Edits to a minibinder against an Arm DNA-binding domain-containing protein from Bacteroidales

The target is an Arm DNA-binding domain-containing protein from Bacteroidales; the sequence shown may be one domain of it.

Target sequence: MKSTFRILFYVKRDKQKSDGTLPIMCRITIDGQPSRFNTKMSINPKIWDAKTAVAIGKSNEAIEVNALLNEIKTSIHNVYHDLQTKENNVNAERVKNIFLGIDGKNGKIDPLKTEESAPLKLCVQNSQKLSSVSGS

Starting binder sequence: ESIRITKNGVYYHMYDENGKAILIFEGEKDEGVIDIQMTLKSGEIRNYKLEIDNPSMEEVLRILRRAKREIRRLLQ

Here is the predicted structure of the unmutated complex.
């Protein structure tokens, strides 16, 4: 019953844009099952560090991208922890869809209601937790 | 143990007797990084992201074997 939960930001080097930047993707992995989405951000490959999954340096580009990635990570953590209190067997696809605002509502998305201003909350969690127990 | 092998990557978990993950290994060719977490007996968590450009699946599996040996050594 132990659950694992990981978030990875990475770039798609085979999808370089005409301005030379690379799109930043996010992979959510829960219990070894991944789900991915495009963050809609891109980054200069010269400042992306795969080992730390952040932009390096003091440029505005690096600072702004890192701030947005941290907000995304925090919001996904909040979705995951909230679902854990409500459901058994939370999966990465459901967490992704809730974060993106497209899950569970019969697939109904109201463009007028949802400007995509994602329900980002600032609640940052330490690595508390959790020990769910796996039945293996 | 739980392992998922695809043509592009490997996801492997090793668990202790209480069901706590003590090794999490996640690596896909398209990502350029292999993501490894080890949890020691003390509860200390060690994270490694290994940058690897376009690895073969054989290379990914070889790195997995090393990670499995290392976590077993650290739990001794």
């Amino acid at each position: 019953m132990k659950s694992t939960f990981r978030i990875l930001f990475y770039v798609k080097r085979d999808k370089q844009k005409s301005d030379g930047t690379l799109p930043i993707m996010c992979r959510i992995t829960i219990d070894g099952q991944p789900s991915r989405f495009n963050t809609k951000m891109s980054i200069n490959p010269k400042i992306w560090d795969a080992k730390t999954a952040v932009a390096i340096g003091k440029s505005n580009e690096a600072i702004e991208v890192n701030a947005l990635l941290n907000e995304i990570k925090t919001s996904i953590h909040n979705v995951y922890h909230d679902l854990q209190t409500k459901e058994n067997n939370v999966n990465a696809e459901r967490v992704k869809n809730i974060f993106l605002g497209i899950d569970g509502k019969n697939g109904k998305i109201d463009p007028l209601k949802t400007e995509e201003s994602a329900p980002l909350k600032l609640c940052v969690q330490n690595s508390q937790k959790l020990s769910s127990v796996s039945g293996s | 143990e739980s392992i998922r092998i695809t043509k592009n990557g490997v996801y492997y978990h090793m668990y202790d007797e209480n069901g706590k993950a003590i090794l999490i290994f996640e690596g896909e060719k398209d990502e350029g990084v292999i993501d490894i977490q080890m949890t020691l007996k003390s509860g200390e968590i060690r994270n490694y992201k290994l940058e690897i450009d376009n690895p073969s699946m054989e290379e990914v599996l070889r790195i997995l074997r090393r990670a499995k040996r290392e976590i077993r050594r650290l739990l001794q």

Every structure and every outcome below is a structure prediction model's opinion of the interface; none was measured in a laboratory.

1. The first variant was V33I, on the binder's fourth strand. Predicted binding was much stronger, and the swap was carried forward. V33 had lain against the target's L8; I33 instead lay against A50 and K51 in a target loop. Elsewhere, the binder's H13 gained a hydrogen bond to T4, and its E26 came to rest on R6. The likely benefit is the larger greasy side chain, which offers more surface to bury.

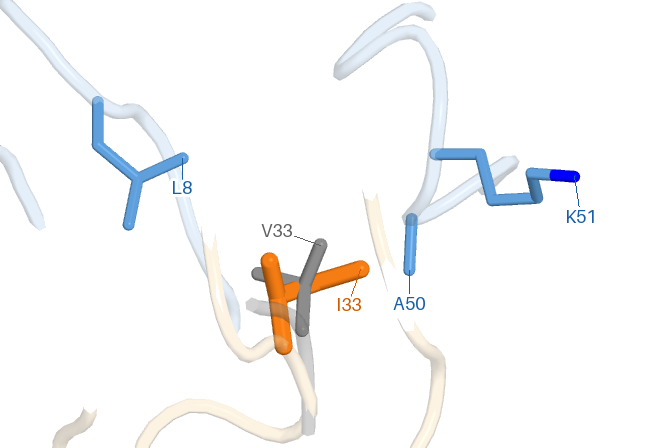
Close-up of V33I, with the old side chain gray, the new one orange and the target's L8, A50 and K51 blue. These views use one predicted model apiece and draw its polar contacts as dashes; the text goes by what most predictions agree on, which may be fewer bonds.

2. E28Q changed a third-strand residue of the binder. Predicted binding was much weaker, so the working design kept E28. That glutamate had formed a salt bridge with the target's R36, and Q28 managed only a hydrogen bond to it. Y11 also lost its hydrogen bond to R27, H13 its packing against T4, and E51 its packing against K51. Glutamine is similar in size but uncharged, so the missing negative charge probably mattered most.

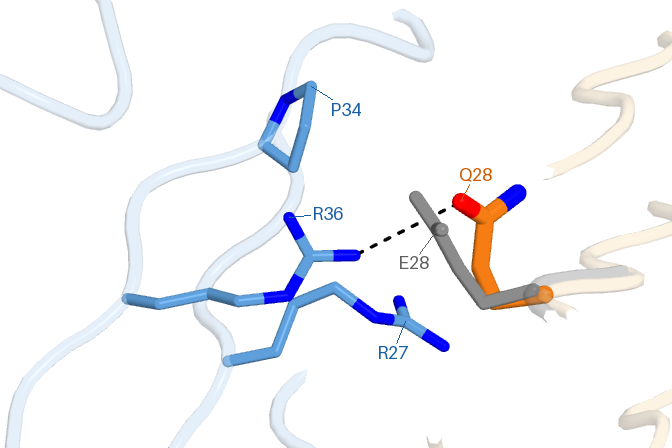
Close-up of E28Q, with the target's R27, P34 and R36.

3. I33L + E51S touched the binder's fourth and fifth strands together. The variant's predicted binding was weaker, and neither swap was kept. I33 had been packed against the target's A50 and K51, whereas L33 made only glancing contact with L8, A50 and K51. E51 had rested on K51 while sitting near the binder's own D49, a like charge; S51 scarcely reached K51. Leucine is as greasy as isoleucine but differently branched, so shape may count at position 33, though the pairing leaves the blame undivided.

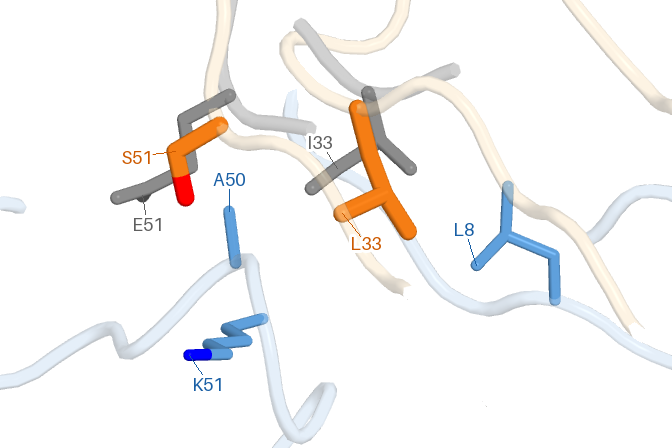
Close-up of I33L and E51S, with the target's L8, A50 and K51.

4. Y15F + A21G + E28A + K49R came next. Predicted binding was much weaker, and the model could not settle on a placement for the variant, so the working design stood. Before the swaps, Y15 lay against the target's M1, A21 grazed T4, E28 held R36 through a salt bridge, and K49 rested on K51 despite the like charge of nearby R6. Removing the acid at 28 plausibly hurt, as it leaves R36 without its charged partner, but four simultaneous swaps cannot be separated.

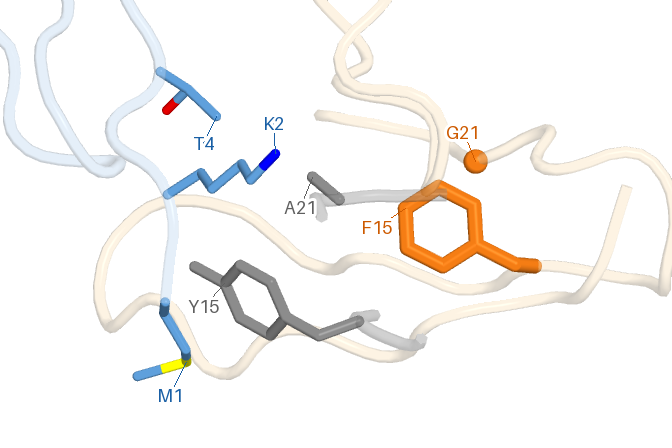
Close-up of Y15F and A21G, laid onto the earlier design's pose, with the target's M1, K2 and T4.

5. Y15V + E26D + E31D + E51Y was also predicted to bind much more weakly, and it was dropped. No reliable arrangement emerged for it. In the working design, Y15 covered the target's M1; E26 formed salt bridges with R6 and R27 and packed on both, as well as on T29; E31 paired with R27 and R36 and lay against Y10 and R27; and E51 rested on K51. Two of the swaps kept their negative charge, so charge loss there cannot be the cause. With no dependable pose, the contacts do not reveal which swap did the damage.

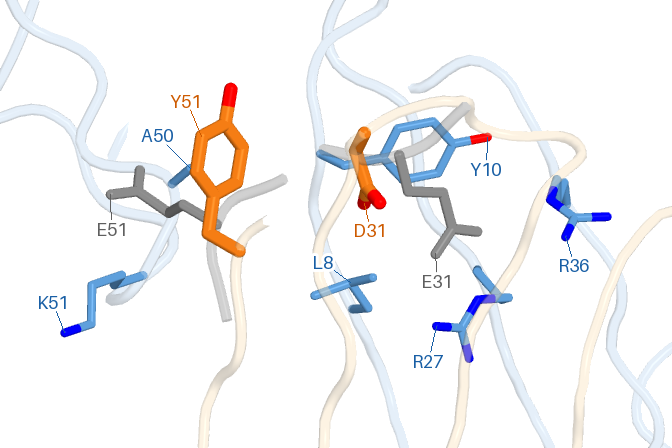
Close-up of E51Y and E31D, laid onto the earlier design's pose, with the target's L8, Y10, R27, R36, A50 and K51.

6. I24K + D35L altered the third and fourth strands of the binder. Predicted binding fell by a large margin, again without a trustworthy pose, and the working design was unchanged. I24 had packed against the target's T4 and R6, while D35 had formed a salt bridge with R6. The pair put a positive charge near an arginine and removed a negative one that had been answering it. That reversal probably explains much of the loss, although the two swaps were not tested apart.

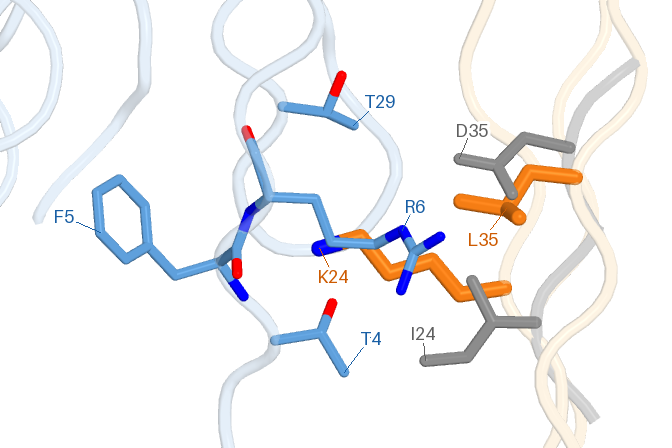
Close-up of I24K and D35L, laid onto the earlier design's pose, with the target's T4, F5, R6 and T29.

7. Y11N + Y15V + G19S + K49D gave much weaker predicted binding and was set aside; the model had no firm view of where it would sit. Y11 had been busy, with hydrogen bonds to the target's R27 and R36 and packing against R27, T29, G32 and P34. Y15 covered M1, G19 shared a backbone-to-backbone hydrogen bond with K2, and K49 lay on K51 near the like-charged R6. Losing two aromatic side chains likely cost packing surface, but the share owed to each swap is unknown.

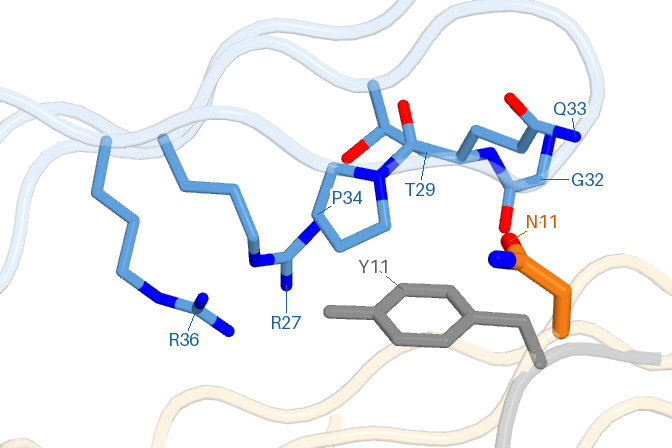
Close-up of Y11N, laid onto the earlier design's pose, with the target's R27, T29, G32, Q33, P34 and R36.

8. H13Q + G27Y + E28D + E31S was predicted to bind more strongly, and all four swaps joined the working design. D28 now formed salt bridges with both R27 and R36 of the target, where E28 had reached only R36. S31 gave up E31's salt bridges with those arginines but kept its contact with Y10. Neighboring D30 gained a hydrogen bond to Y10 and packing on Y10 and K12. There were costs: Q13 made only light contact with T4, D31 and G32, Y11 let go of R27, and I33 left A50. Y27 merely brushed R27. The retained acid at 28 may have made E31's charge expendable, but the gain belongs to the group.

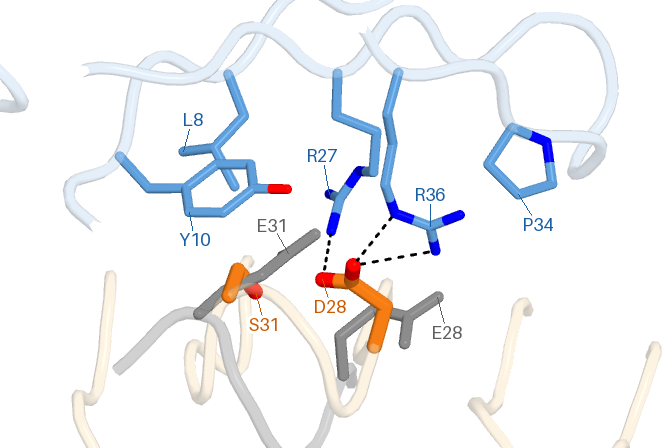
Close-up of E31S and E28D, with the target's L8, Y10, R27, P34 and R36.

9. D28R reversed the charge at that same third-strand position. Predicted binding was much weaker, no dependable pose was found, and D28 stayed. The aspartate had packed against the target's R27 and R36 and formed salt bridges with both. Arginine would instead bring a third positive charge to that pair, and repulsion is the probable reason for the failure.

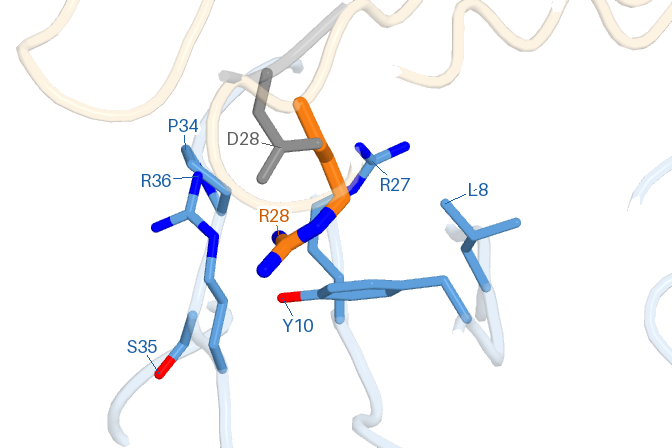
Close-up of D28R, laid onto the earlier design's pose, with the target's L8, Y10, R27, P34, S35 and R36.

10. E26D shortened an acid on the binder's third strand. Predicted binding was essentially unchanged, and the swap was not adopted. E26 had formed salt bridges with the target's R6 and R27 and packed on R6 and T29; D26 only skimmed R6, R27 and T29. Meanwhile, the binder's D35 gained a salt bridge with R27, and N47 a hydrogen bond to R6. Those new contacts may have offset what the shorter side chain gave up.

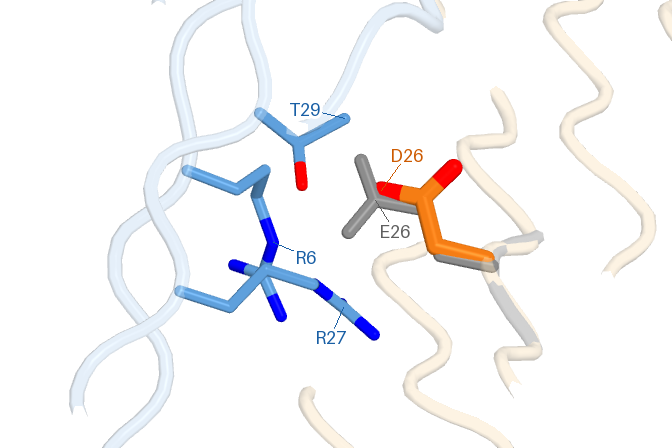
Close-up of E26D, with the target's R6, R27 and T29.

11. I45E placed a charge on the binder's fifth strand. It made no real difference to predicted binding, and the working design kept I45. Neither side chain had a lasting contact with the target, which fits the flat result: a change from greasy to charged matters less to the interface when the residue does not meet it.

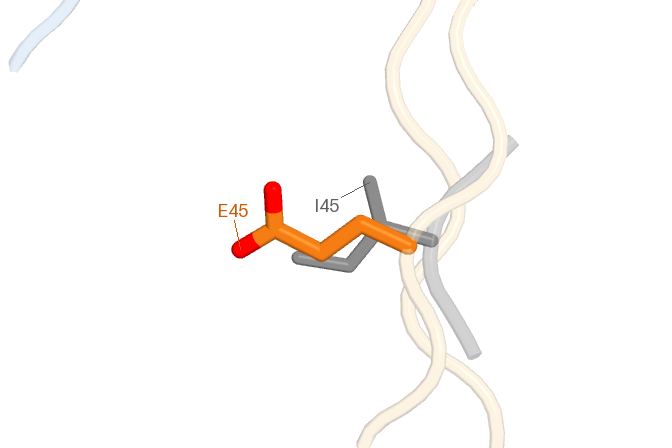
Close-up of I45E, where no target residue is close enough to be drawn.

12. V10L + N47D combined a second-strand swap with one on the fifth strand. Predicted binding was stronger, and both were carried forward. Position 10 had no lasting target contact before or after. N47 had only grazed the target's R6, while D47 formed a salt bridge with it. E26 lost its own salt bridge with R6 but gained a hydrogen bond to T29, and D35 added a salt bridge with R27. The new negative charge beside R6 is the likelier source of the gain, though V10L was never tested alone.

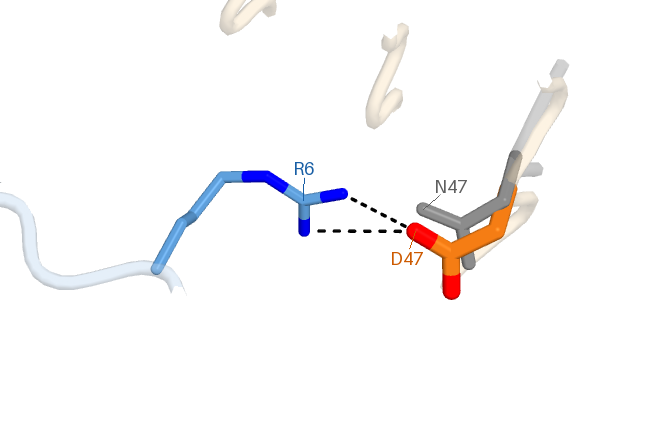
Close-up of N47D, with the target's R6.

13. Y11I + Y15Q + G19W + E51M yielded much weaker predicted binding and went no further. I11 still packed against the target's G32 and P34, but Y11's contact with T29 and hydrogen bond to R36 were gone. Q15 touched M1, K2 and T4 only lightly, where Y15 had packed on M1. W19 lost G19's backbone-to-backbone bond with K2, and M51 kept A50 but not E51's salt bridge with R13. D28 also lost its packing against R27 and R36, and D30 its packing on K12, outweighing a new hydrogen bond from Q13 to T4. Loss of the polar, aromatic tyrosines probably contributed, but no single swap can be singled out.

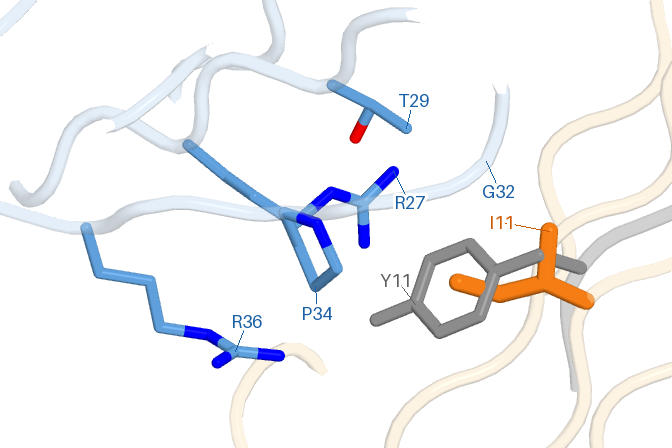
Close-up of Y11I, with the target's R27, T29, G32, P34 and R36.

14. D30E + E51P left predicted binding about where it was, and the working design stayed put. E30 kept the hydrogen bond to the target's Y10 and the packing on Y10 and K12, but lost D30's salt bridge with K12 and contact with R36. P51 lay against A50 and K51, giving up E51's packing and salt bridge with R13. D28 also lost its packing on R27. Preserving the acid at 30 may have helped limit the damage.

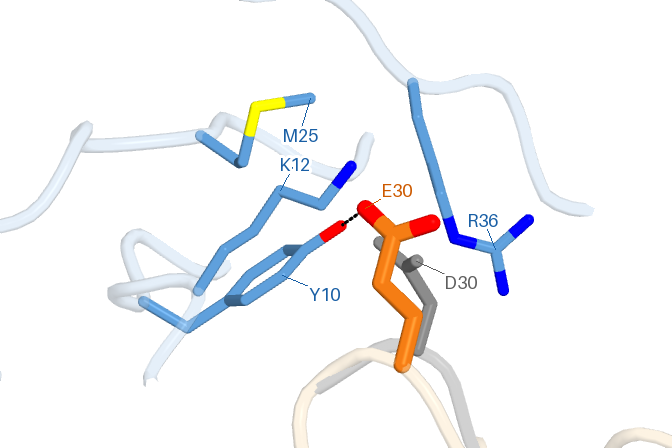
Close-up of D30E, with the target's Y10, K12, M25 and R36.

15. I24T, tried alone, made predicted binding much weaker, so I24 was retained. The isoleucine had packed against the target's T4 and R6; T24 held on to R6 only, and the whole pose shifted. Y11 lost P34 and its hydrogen bond to R36, and Y15 came away from M1. E26 did gain a salt bridge with R6 and packing on R27, without rescuing the result. Threonine is smaller and more polar, so lost greasy contact is the likely root.

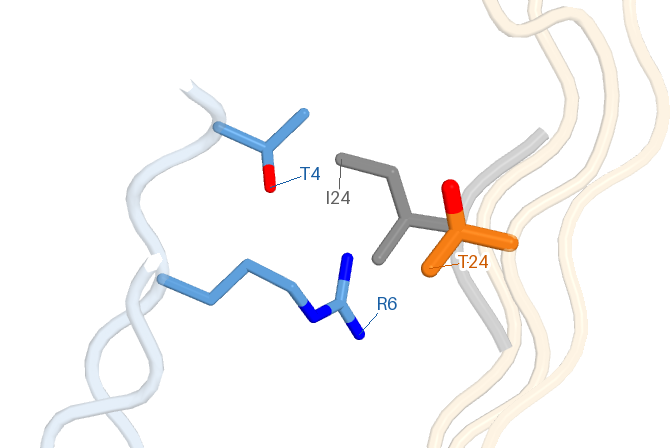
Close-up of I24T, with the target's T4 and R6.

16. Y15F removed just a hydroxyl group from the second-strand tyrosine. Predicted binding was weaker, and Y15 was kept. Y15 had packed on the target's M1, but F15 held no lasting contact. R4 lost Q33, and Y11 lost P34 and its hydrogen bond to R36, while E26 gained a salt bridge with R6 and packing on R27. An aromatic ring alone was apparently not enough here; the contacts do not show why so small a change spread so far.

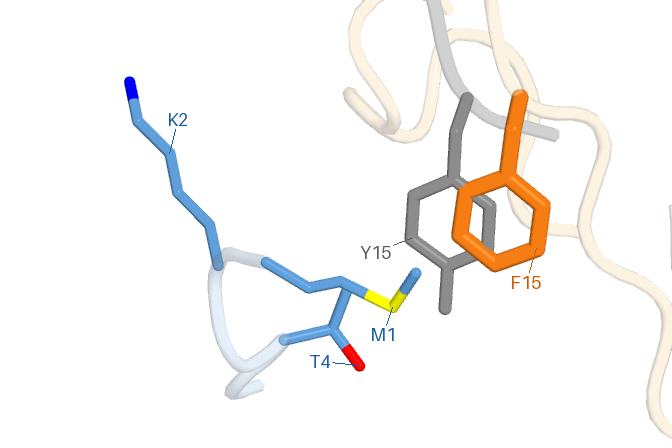
Close-up of Y15F, with the target's M1, K2 and T4.

17. D30A + S31N changed two neighboring loop residues. Predicted binding was much weaker, with no credible placement, and the working design was left alone. D30 had formed a hydrogen bond to the target's Y10 and a salt bridge with K12, and had packed on Y10, K12 and R36; S31 had lain against Y10. Alanine can supply neither the charge nor the polar contact, a probable part of the loss, but N31's share is unresolved.

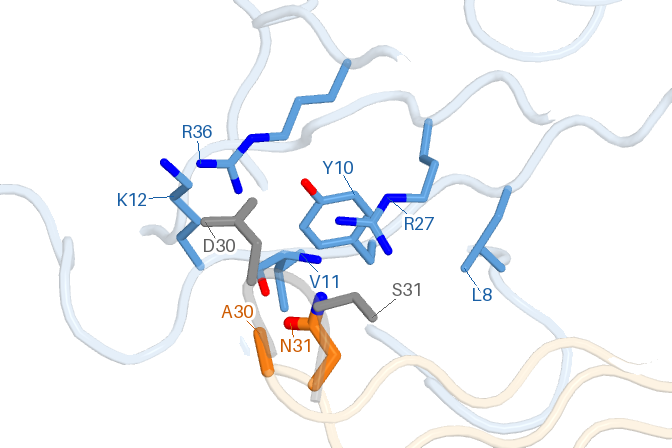
Close-up of S31N and D30A, laid onto the earlier design's pose, with the target's L8, Y10, V11, K12, R27 and R36.

The best design overall was the one reached with V10L + N47D, which also carried V33I and H13Q + G27Y + E28D + E31S. Its predicted binding was much stronger than the starting design's.

Final binder sequence: ESIRITKNGLYYQMYDENGKAILIFEYDKDSGIIDIQMTLKSGEIRDYKLEIDNPSMEEVLRILRRAKREIRRLLQ

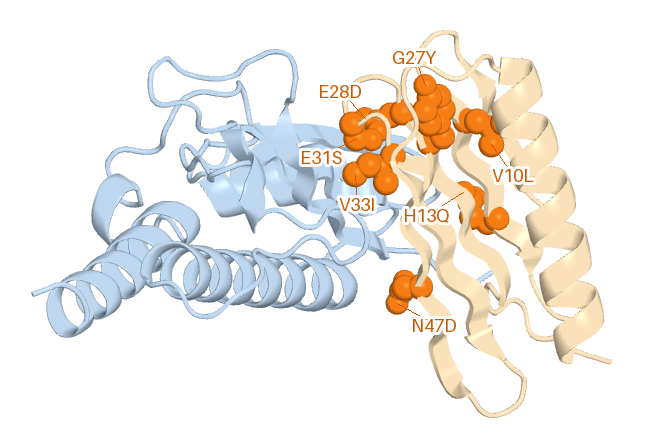
The whole final complex, with the target pale blue, the binder pale orange and the side chains that differ from the start as orange spheres.

What does this target want from a binder? Above all, the predictions favor negative charge facing its basic residues. Position 28 is the clearest case: it needs an acid opposite R27 and R36, since glutamine and arginine each failed there alone. An acid at 47 facing R6 is favored too, though it arrived with V10L. D35 also answers R6 and R27, but its only replacement came alongside I24K. At 26, either acid appears to serve. At 30, aspartate and glutamate both seem acceptable near Y10 and K12, while alanine failed in company with S31N.

Greasy contacts matter as well. Position 24 favors isoleucine against T4 and R6, and threonine alone was costly. Position 33 favors isoleucine over valine; leucine looked worse, but only alongside E51S. Tyrosine is favored at 15, near M1, where even phenylalanine lost ground. Y11 bridges T29, G32, P34 and R36 and looks worth keeping, although it was replaced only within larger groups.

Some positions are more forgiving or less clear. I45 lies away from the target and tolerated a charge. The salt bridge from E51 to R13 may be dispensable, since proline was tolerated there together with D30E. G19 and K49 changed only in groups that failed, so their own needs remain open.

The main things to avoid are positive charge facing R27 and R36, loss of the acid at 28, and small polar replacements for the isoleucine at 24.